Reading a designed binder for Ribonuclease III from Pleosporales, one mutant at a time

Target, Ribonuclease III (possibly a single domain of it): MTDVKWFQNHLPYHFKDCSLLEEAFLAAGASISRSDVEGPEKGNKRLALVGDAALRLAVIDDWYKDNTEPSAGHERFLSVGTNDHLKQIAIKWGMERLIVENPTQKGQYPRETMAATVEAIIGAVWVDSDKNLAAVQKVLNTLND
Binder, a 78-residue minibinder, as it stood at the start: MKTYTTLILDDKGGAVDFEAEARNNDEMAEIIAATVRKMAKGDPDLKVNVIVRKPSGKALAQRLTVREAGLLRRILNR

Computed backbone of the complex, before any changes:
Amino acid sequence: MTDVKWFQNHLPYHFKDCSLLEEAFLAAGASISRSDVEGPEKGNKRLALVGDAALRLAVIDDWYKDNTEPSAGHERFLSVGTNDHLKQIAIKWGMERLIVENPTQKGQYPRETMAATVEAIIGAVWVDSDKNLAAVQKVLNTLND
Amino acid sequence: MKTYTTLILDDKGGAVDFEAEARNNDEMAEIIAATVRKMAKGDPDLKVNVIVRKPSGKALAQRLTVREAGLLRRILNR
């Protein structure tokens, strides 16, 4: 089983509270269905909400520094948050291997679960770093590359 | 010599995590391709995720089949 610590080694961020990164990979219901799993009943959903907001801010903050037209900023804002885009990030980075599943949802991961994982990782960085937007931006830029 | 860190995940549950020194990206690509082919045990259609942190600190990730391992040279140099 792949350790989330291996994944972290390839991010430009080192977690102070590794349980946040573990929570980011937790599917809803897994902690209820599996006796060996701890964490929120709703899985990573709360972190994903934080991450959705933070990733959009990170993208717009970077755009502002580029001093380009608002239409370019709007395009970046819309594209970074799409489920399709976030799912492609998850696939590229092999995140499927790290998701702690609810056994009743075997096989294919829904697109929402993969996208939520990426958002939750960003949310975990935001929380763990005590709201360090630069840290979020570095992680997001690495994941998008 | 420069240091790279690499994580390779295959779709059959295999995982290899290693640190290696290479003179350049081309040499590192050969090391990774050899490792991917060894993990495949003769299955060229096995899919893998290759995640690399380069000496510069830049990380990249790529999903590919073992048959495509020859593309790693292009991938590491992008």

Every structure and every effect described here was computed from modelled interfaces, and none was measured in the laboratory.

The first mutant carried two swaps on the binder's strand 4, K58Y and A59K. In the starting design, which was the first reference, Lys58 formed a salt bridge with the target's Asp145, while Ala59 lay lightly against the target's His10, Trp93, Thr142 and Asp145. Judged against the reference, the double mutant's hold on the target was predicted to be looser, so the starting design stayed in place. The model could not place the mutant reliably, so its new contacts cannot be read. One likely factor is that Tyr58 carries no positive charge to pair with Asp145, though the two swaps were not separated.

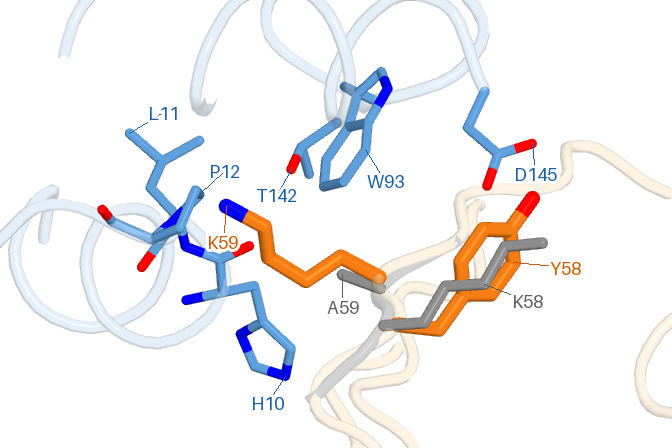
K58Y and A59K laid onto the earlier design's pose, near the target's His10, Trp93 and Asp145, with the old side chains gray, the new ones orange and the target's residues blue. Each close-up shows one of several predicted models, with close polar atoms joined by dashes; the description keeps to bonds found in a majority of the models.

The next mutant combined T6V on strand 1 with R53A on strand 3. The binder's Thr6 only brushed the target's His10. Arg53 did more: its side chain hydrogen-bonded to the backbone of the target's Asn9 and Leu11 and rested against His10. For T6V with R53A, the predicted change in affinity was a loss, and the reference did not change. Again the modelled pose was too uncertain to give new contacts. Alanine's small, nonpolar side chain cannot make the hydrogen bonds that Arg53 made, which probably contributed.

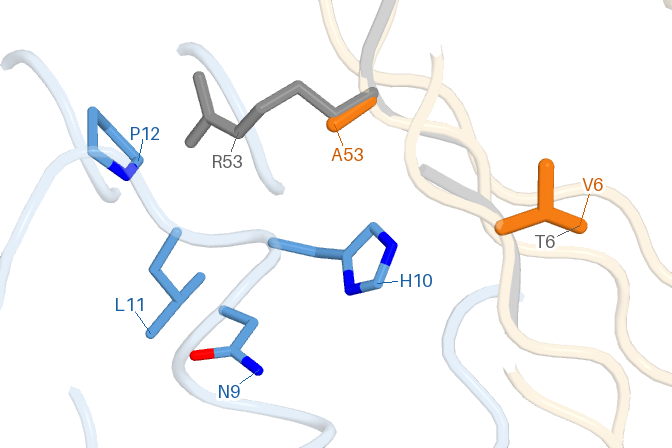
T6V and R53A laid onto the earlier design's pose, beside the target's Asn9, His10 and Leu11.

T6V appeared again, this time with L9Q, also on strand 1. Leu9 sat against the target's Gly94 and Arg97, and Thr6 still just grazed His10. With T6V and L9Q logged, affinity for the target was predicted to have worsened, and the reference stayed put. No dependable contacts could be read for Val6 or Gln9. Glutamine is polar where leucine is greasy, so it may have suited that packing spot less well, but this pair alone cannot assign the blame.

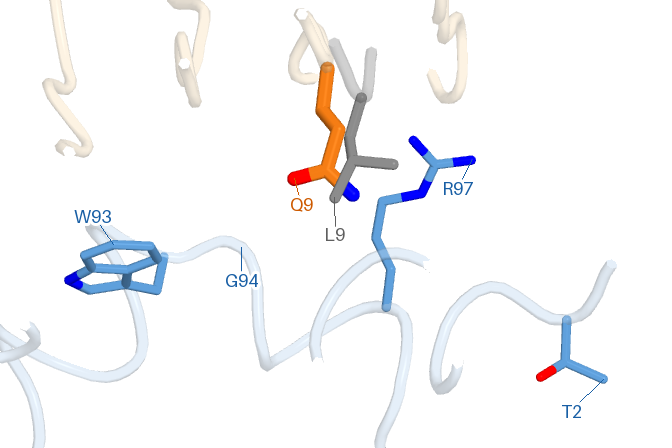
L9Q, with the target's Trp93, Gly94 and Arg97.

The following mutant paired T6V with R53T. The starting residues were the ones already met: Thr6 lightly touching the target's His10, and Arg53 bonded to the backbone of Asn9 and Leu11 while lying against His10. Judged against the reference, this mutant's hold on the target was predicted to be firmer, and it became the new reference. Val6 still only grazed His10, while Thr53 now hydrogen-bonded to it. Since the R53A mutant also carried T6V, the comparison isolates position 53: threonine was predicted to do better there than alanine, perhaps because it is small yet still polar.

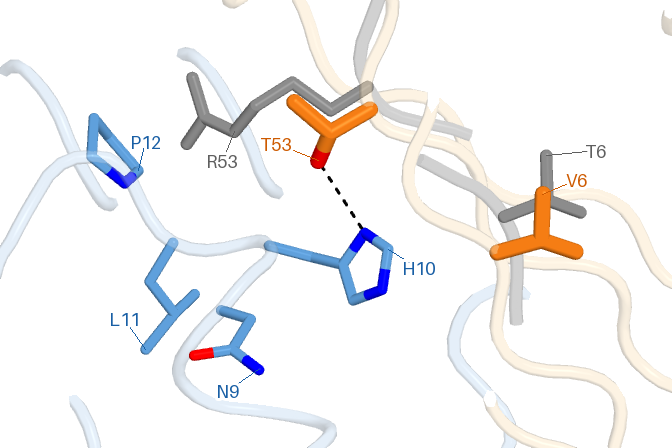
T6V and R53T, with the target's Asn9, His10 and Leu11.

R63M was a single swap on strand 4. The binder's Arg63 made only light contact with the target's Ile91 and Lys92. For R63M, the predicted change in affinity was a large loss, and the reference was retained. The mutant's placement was too uncertain for its contacts to be read. Methionine removes arginine's positive charge, but such slight contacts do not explain so large an effect.

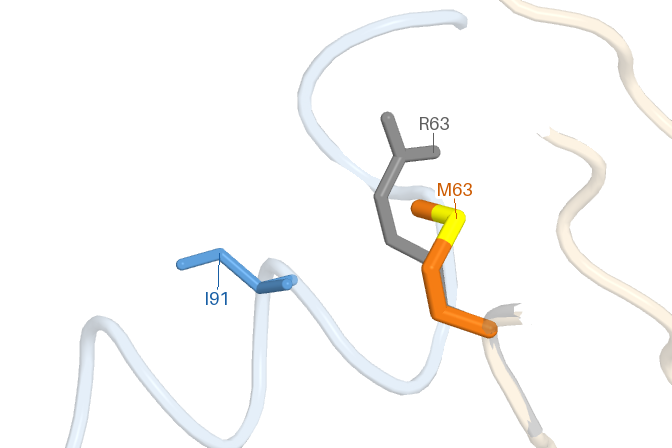
R63M laid onto the earlier design's pose, near the target's Ile91.

Two swaps then came together on neighbouring strands: I51T on strand 3 and A61Q on strand 4. Ile51 packed against the target's His10 and Trp93, and Ala61 against Lys92 and Trp93. With I51T and A61Q logged, affinity for the target was predicted to have worsened by a wide margin, so the reference stood. No trustworthy pose emerged. Both swaps put polar groups where nonpolar side chains had met the target's Trp93, which may have weakened the packing, but their separate shares are unknown.

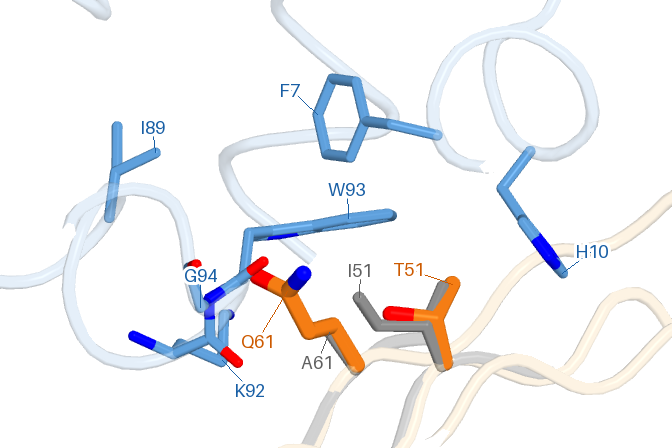
I51T and A61Q laid onto the earlier design's pose, around the target's His10, Lys92 and Trp93.

T5K changed a strand 1 residue, Thr5, whose side chain lay against the target's His10. Judged against the reference, the mutant's hold on the target was predicted to be neither firmer nor looser, and the swap was not carried forward. Lys5 hydrogen-bonded to the backbone of the target's Asn9. Elsewhere, the binder's Arg78 bonded to the backbone of Asp145 but also came close to Lys92, which has the same charge. These gains and costs may roughly have cancelled.

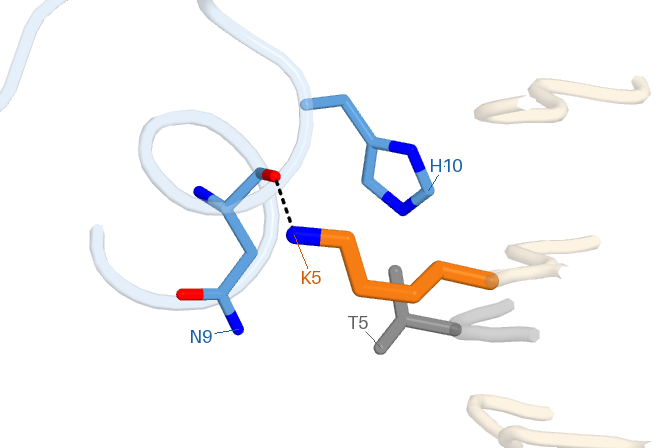
T5K, with the target's Asn9 and His10.

The next mutant joined D17I on strand 2 with N49D on strand 3. Asp17 hydrogen-bonded to the target's Trp6 and lay against it. Asn49's side chain hydrogen-bonded to the backbone of Ile91 and Lys92, and it also packed on Gly94. For D17I with N49D, the predicted change in affinity was a large loss, leaving the reference as it was. The model gave no reliable view of the new contacts. Aspartate replaces asparagine's neutral amide with a negative charge, which may have upset the bonds at position 49, but Ile17 could equally have been responsible.

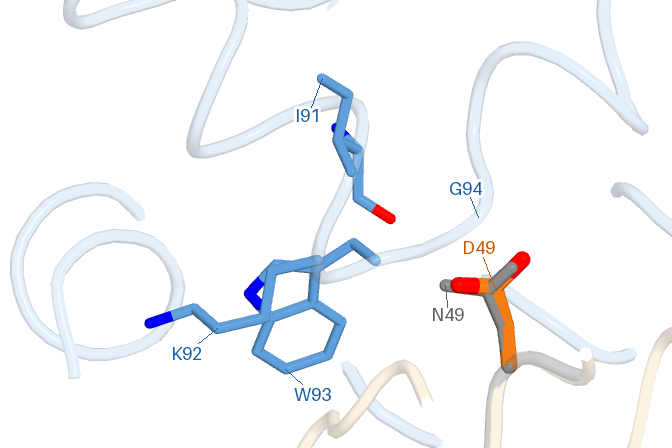
N49D laid onto the earlier design's pose, near the target's Ile91, Lys92 and Gly94.

D17P then tested position 17 by itself. As before, the reference's Asp17 both hydrogen-bonded to and packed on the target's Trp6. With D17P logged, affinity for the target was predicted to have improved greatly, and this mutant became the new reference. Pro17 gave up the hydrogen bond but still packed on Trp6, and the binder's Leu7 now also packed on the target's Phe7 and His10. A nonpolar side chain plausibly suits the broad aromatic face of tryptophan, and the extra Leu7 contacts may have helped.

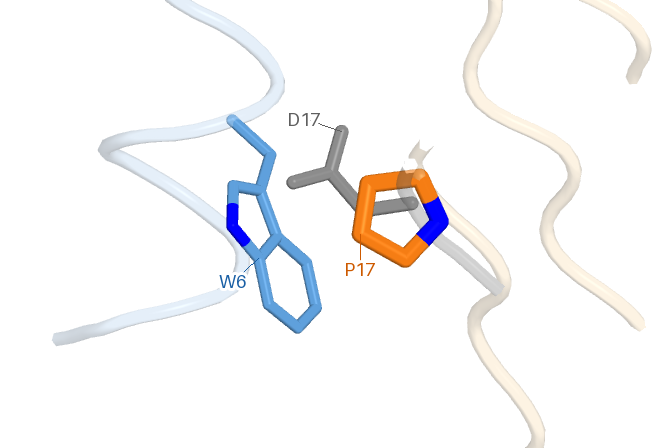
D17P, beside the target's Trp6.

V6N and L7D came next, side by side on strand 1. Val6 only skimmed the target's His10, whereas Leu7 packed on Trp6, Phe7 and His10. Judged against the reference, the double mutant's hold on the target was predicted to be much looser, and the reference was unchanged. Asn6 had no steady contact with the target. Asp7 still touched Trp6 and hydrogen-bonded to His10, but its packing on Phe7 was gone, and so was Pro17's on Trp6. A charged side chain is probably a poor match for this aromatic patch, although V6N may have added to the loss.

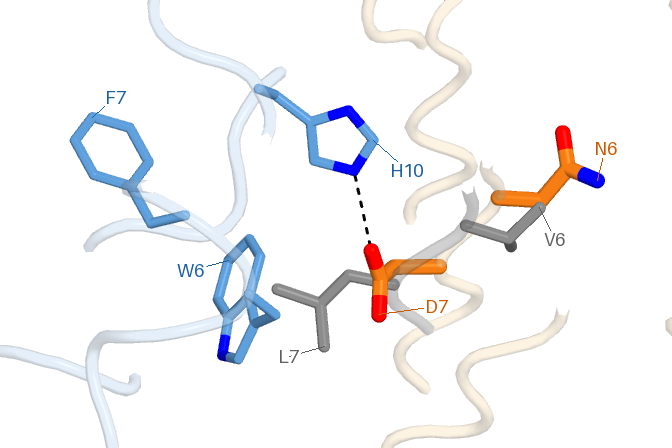
V6N and L7D, with the target's Trp6, Phe7 and His10.

The next pair was E21Q on strand 2 and I51L on strand 3. Glu21 had no steady contact with the target, while Ile51 packed on the target's Phe7, His10 and Trp93. For E21Q with I51L, the predicted change in affinity was a gain, and the mutant became the new reference. Leu51 packed on the same three residues, and Gln21 still touched nothing steadily. The binder's Ala59 gained packing on His10, while Leu7 lost its own. Leucine keeps position 51 nonpolar, but the contacts do not show which swap brought the gain.

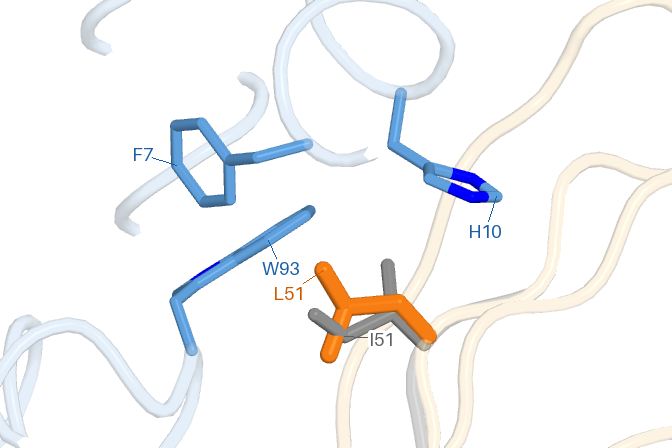
I51L, with the target's Phe7, His10 and Trp93.

T5K returned, now together with R63Y on strand 4. In this reference Thr5 packed on the target's His10, and Arg63 on Ile91. With T5K and R63Y logged, affinity for the target was predicted to have worsened, and neither swap was kept. Lys5 made only light contact with Asn9 and His10. Tyr63 still packed on Ile91, but the backbone hydrogen bonds from the binder's Gly13 and Gly14 to the target's Arg97 disappeared. Losing those bonds may account for the drop, though the pair leaves its source open.

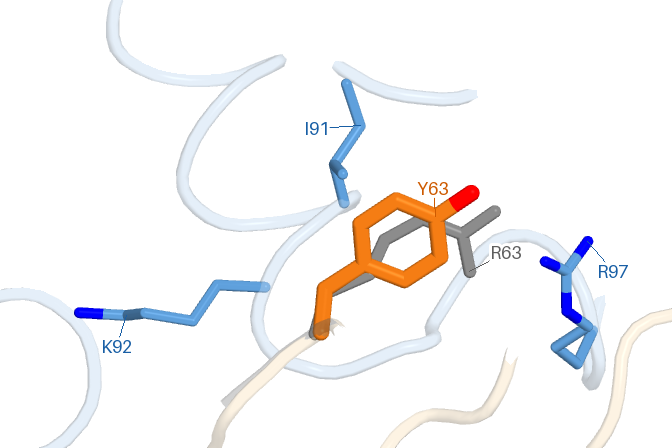
R63Y from the T5K, R63Y mutant, near the target's Ile91, Lys92 and Arg97.

Another double mutant held L7K on strand 1 and R63H on strand 4. Leu7 packed on the target's Trp6 and Phe7, and Arg63 on Ile91. Judged against the reference, this mutant's hold on the target was predicted to be much looser, and the reference stayed. Its pose was too uncertain to read. Lysine brings a charge to a spot where leucine had met two aromatic rings, a likely handicap, but R63H may share the blame.

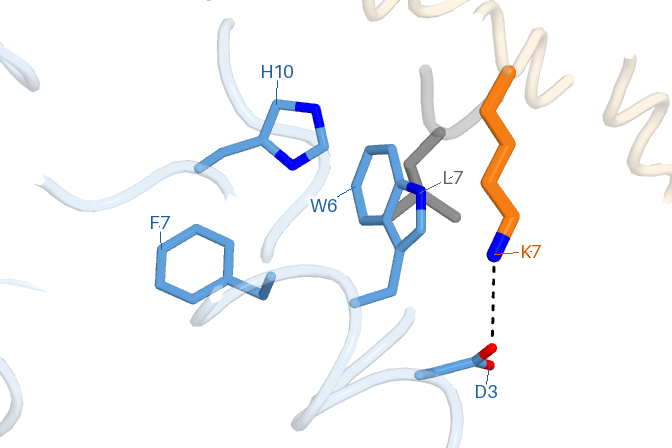
L7K, with the target's Trp6, Phe7 and His10.

R63Y was then tried alone, again replacing the Arg63 that packed on the target's Ile91. For R63Y, the predicted change in affinity was a loss, and the reference held. Tyr63 kept the packing on Ile91, the binder's Ala15 gained packing on Trp6, and Lys58 formed a salt bridge with Asp145. Yet Gly13 and Gly14 again lost their backbone hydrogen bonds to Arg97, which may have outweighed those gains. This result also shows that R63Y needs no help from T5K to be predicted harmful.

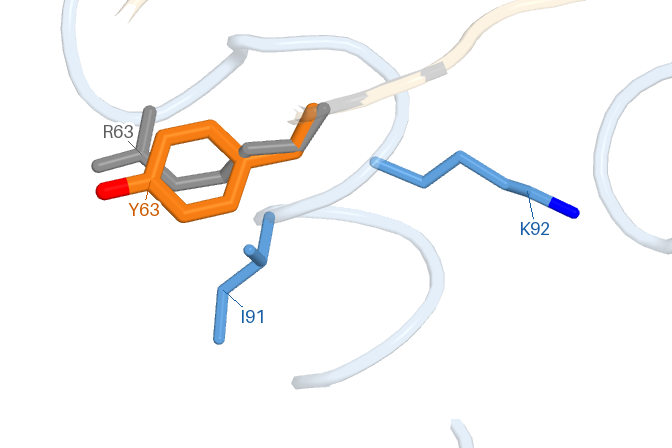
R63Y as a single swap, with the target's Ile91 and Lys92.

Q62E, also on strand 4, altered a residue that only grazed the target's Lys92. With Q62E logged, affinity for the target was predicted to have been maintained, and the reference was left unchanged. Glu62 touched Lys92 just as lightly. Opposite charges attract, but the contact was probably too slight for that to matter.

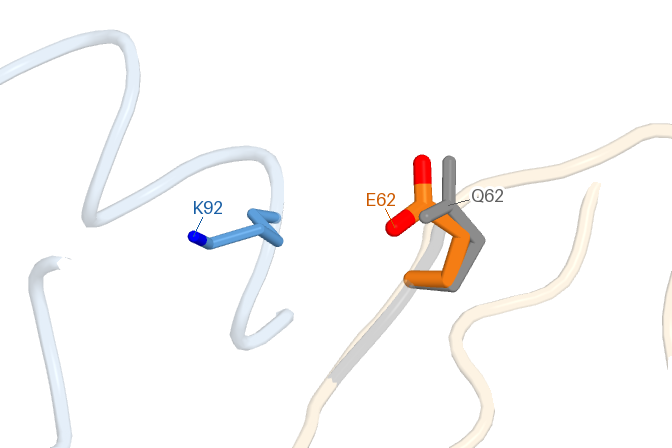
Q62E, beside the target's Lys92.

Q62E was next joined by D11E, in the loop after strand 1. Asp11 had no steady contact with the target, and Gln62 still only skimmed Lys92. Judged against the reference, the double mutant's hold on the target was predicted to be neither firmer nor looser, so nothing was carried forward. Glu11 lightly touched Arg97, Glu62 stayed on the fringe of Lys92, and the binder's Arg78 moved close to the like-charged Lys92. Such marginal contacts fit a result of no clear change.

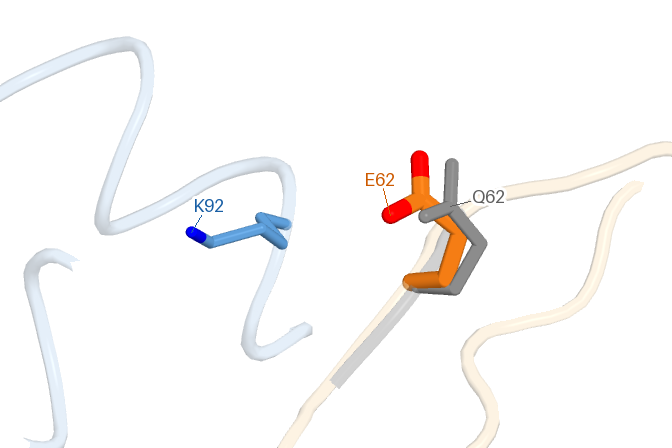
Q62E from the D11E, Q62E mutant, near the target's Lys92.

L7G and L9M altered two leucines on strand 1. Leu7 packed on the target's Trp6 and Phe7, and Leu9 on Gly94, Arg97 and Leu98. For L7G with L9M, the predicted change in affinity was a large loss, and the reference remained. Gly7 barely met Trp6 and His10, while Met9 packed on Trp6, Gly94 and Leu98 but no longer on Arg97. Glycine has no side chain to fill leucine's place, a probable cause, though L9M was not tested separately.

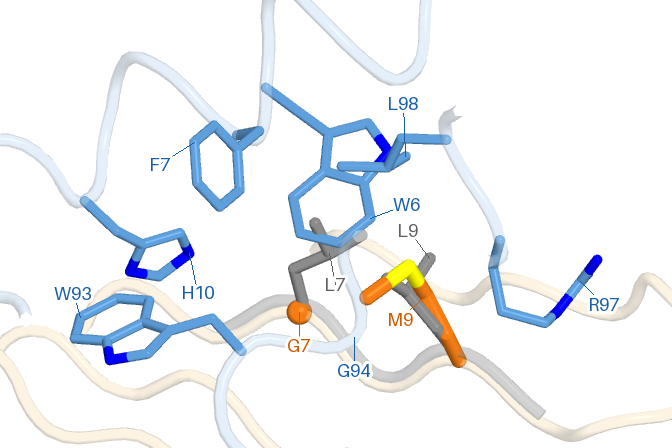
L7G and L9M, with the target's Trp6, Phe7, Gly94 and Arg97.

The overall best was therefore the mutant that added E21Q and I51L to the earlier T6V, R53T and D17P. It was predicted to bind far better than the starting design, with a confidently modelled interface.

Final binder: MKTYTVLILDDKGGAVPFEAQARNNDEMAEIIAATVRKMAKGDPDLKVNVLVTKPSGKALAQRLTVREAGLLRRILNR

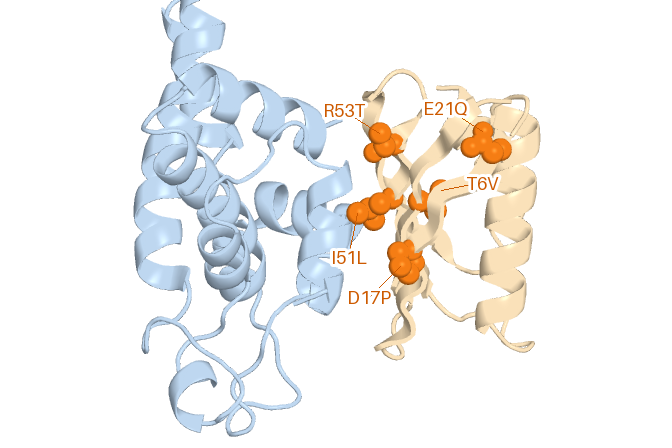
The whole final complex, with the target in pale blue, the binder in pale orange and the side chains that differ from the start as orange spheres.

Taken together, the predictions favor a binder that offers this target a nonpolar face edged with a few well-placed polar contacts. Position 7 meets the target's Trp6 and Phe7, and leucine is favored there: every mutant with aspartate, lysine or glycine at that position was predicted to be much worse, though each carried a second swap. Position 17 also faces Trp6, and here the evidence is cleaner, because proline alone brought a large predicted gain over aspartate. Position 51 should stay nonpolar to pack on Phe7, His10 and Trp93; leucine was in a winning pair and threonine in a losing one. Leucine at position 9 and alanine at position 61 also look worth keeping, with the same doubt about paired swaps.

Polar groups matter at particular points. Threonine at position 53 is favored over alanine, and it hydrogen-bonds to His10. Asparagine at position 49 reaches the backbone of Ile91 and Lys92, and the one mutant that changed it to aspartate did badly, though not on that swap alone. The backbone hydrogen bonds from the binder's Asp10, Gly13 and Gly14 to Arg97 are worth protecting, since two of them vanished in both R63Y mutants. Arginine is the safest choice at position 63: methionine and tyrosine were each predicted to be worse as single swaps, for reasons the contacts only partly reveal. Positions 5 and 62 looked tolerant, as T5K and Q62E alone changed little. What the predictions advise against most is placing charge, or leaving a gap, where the binder meets Trp6 and Phe7.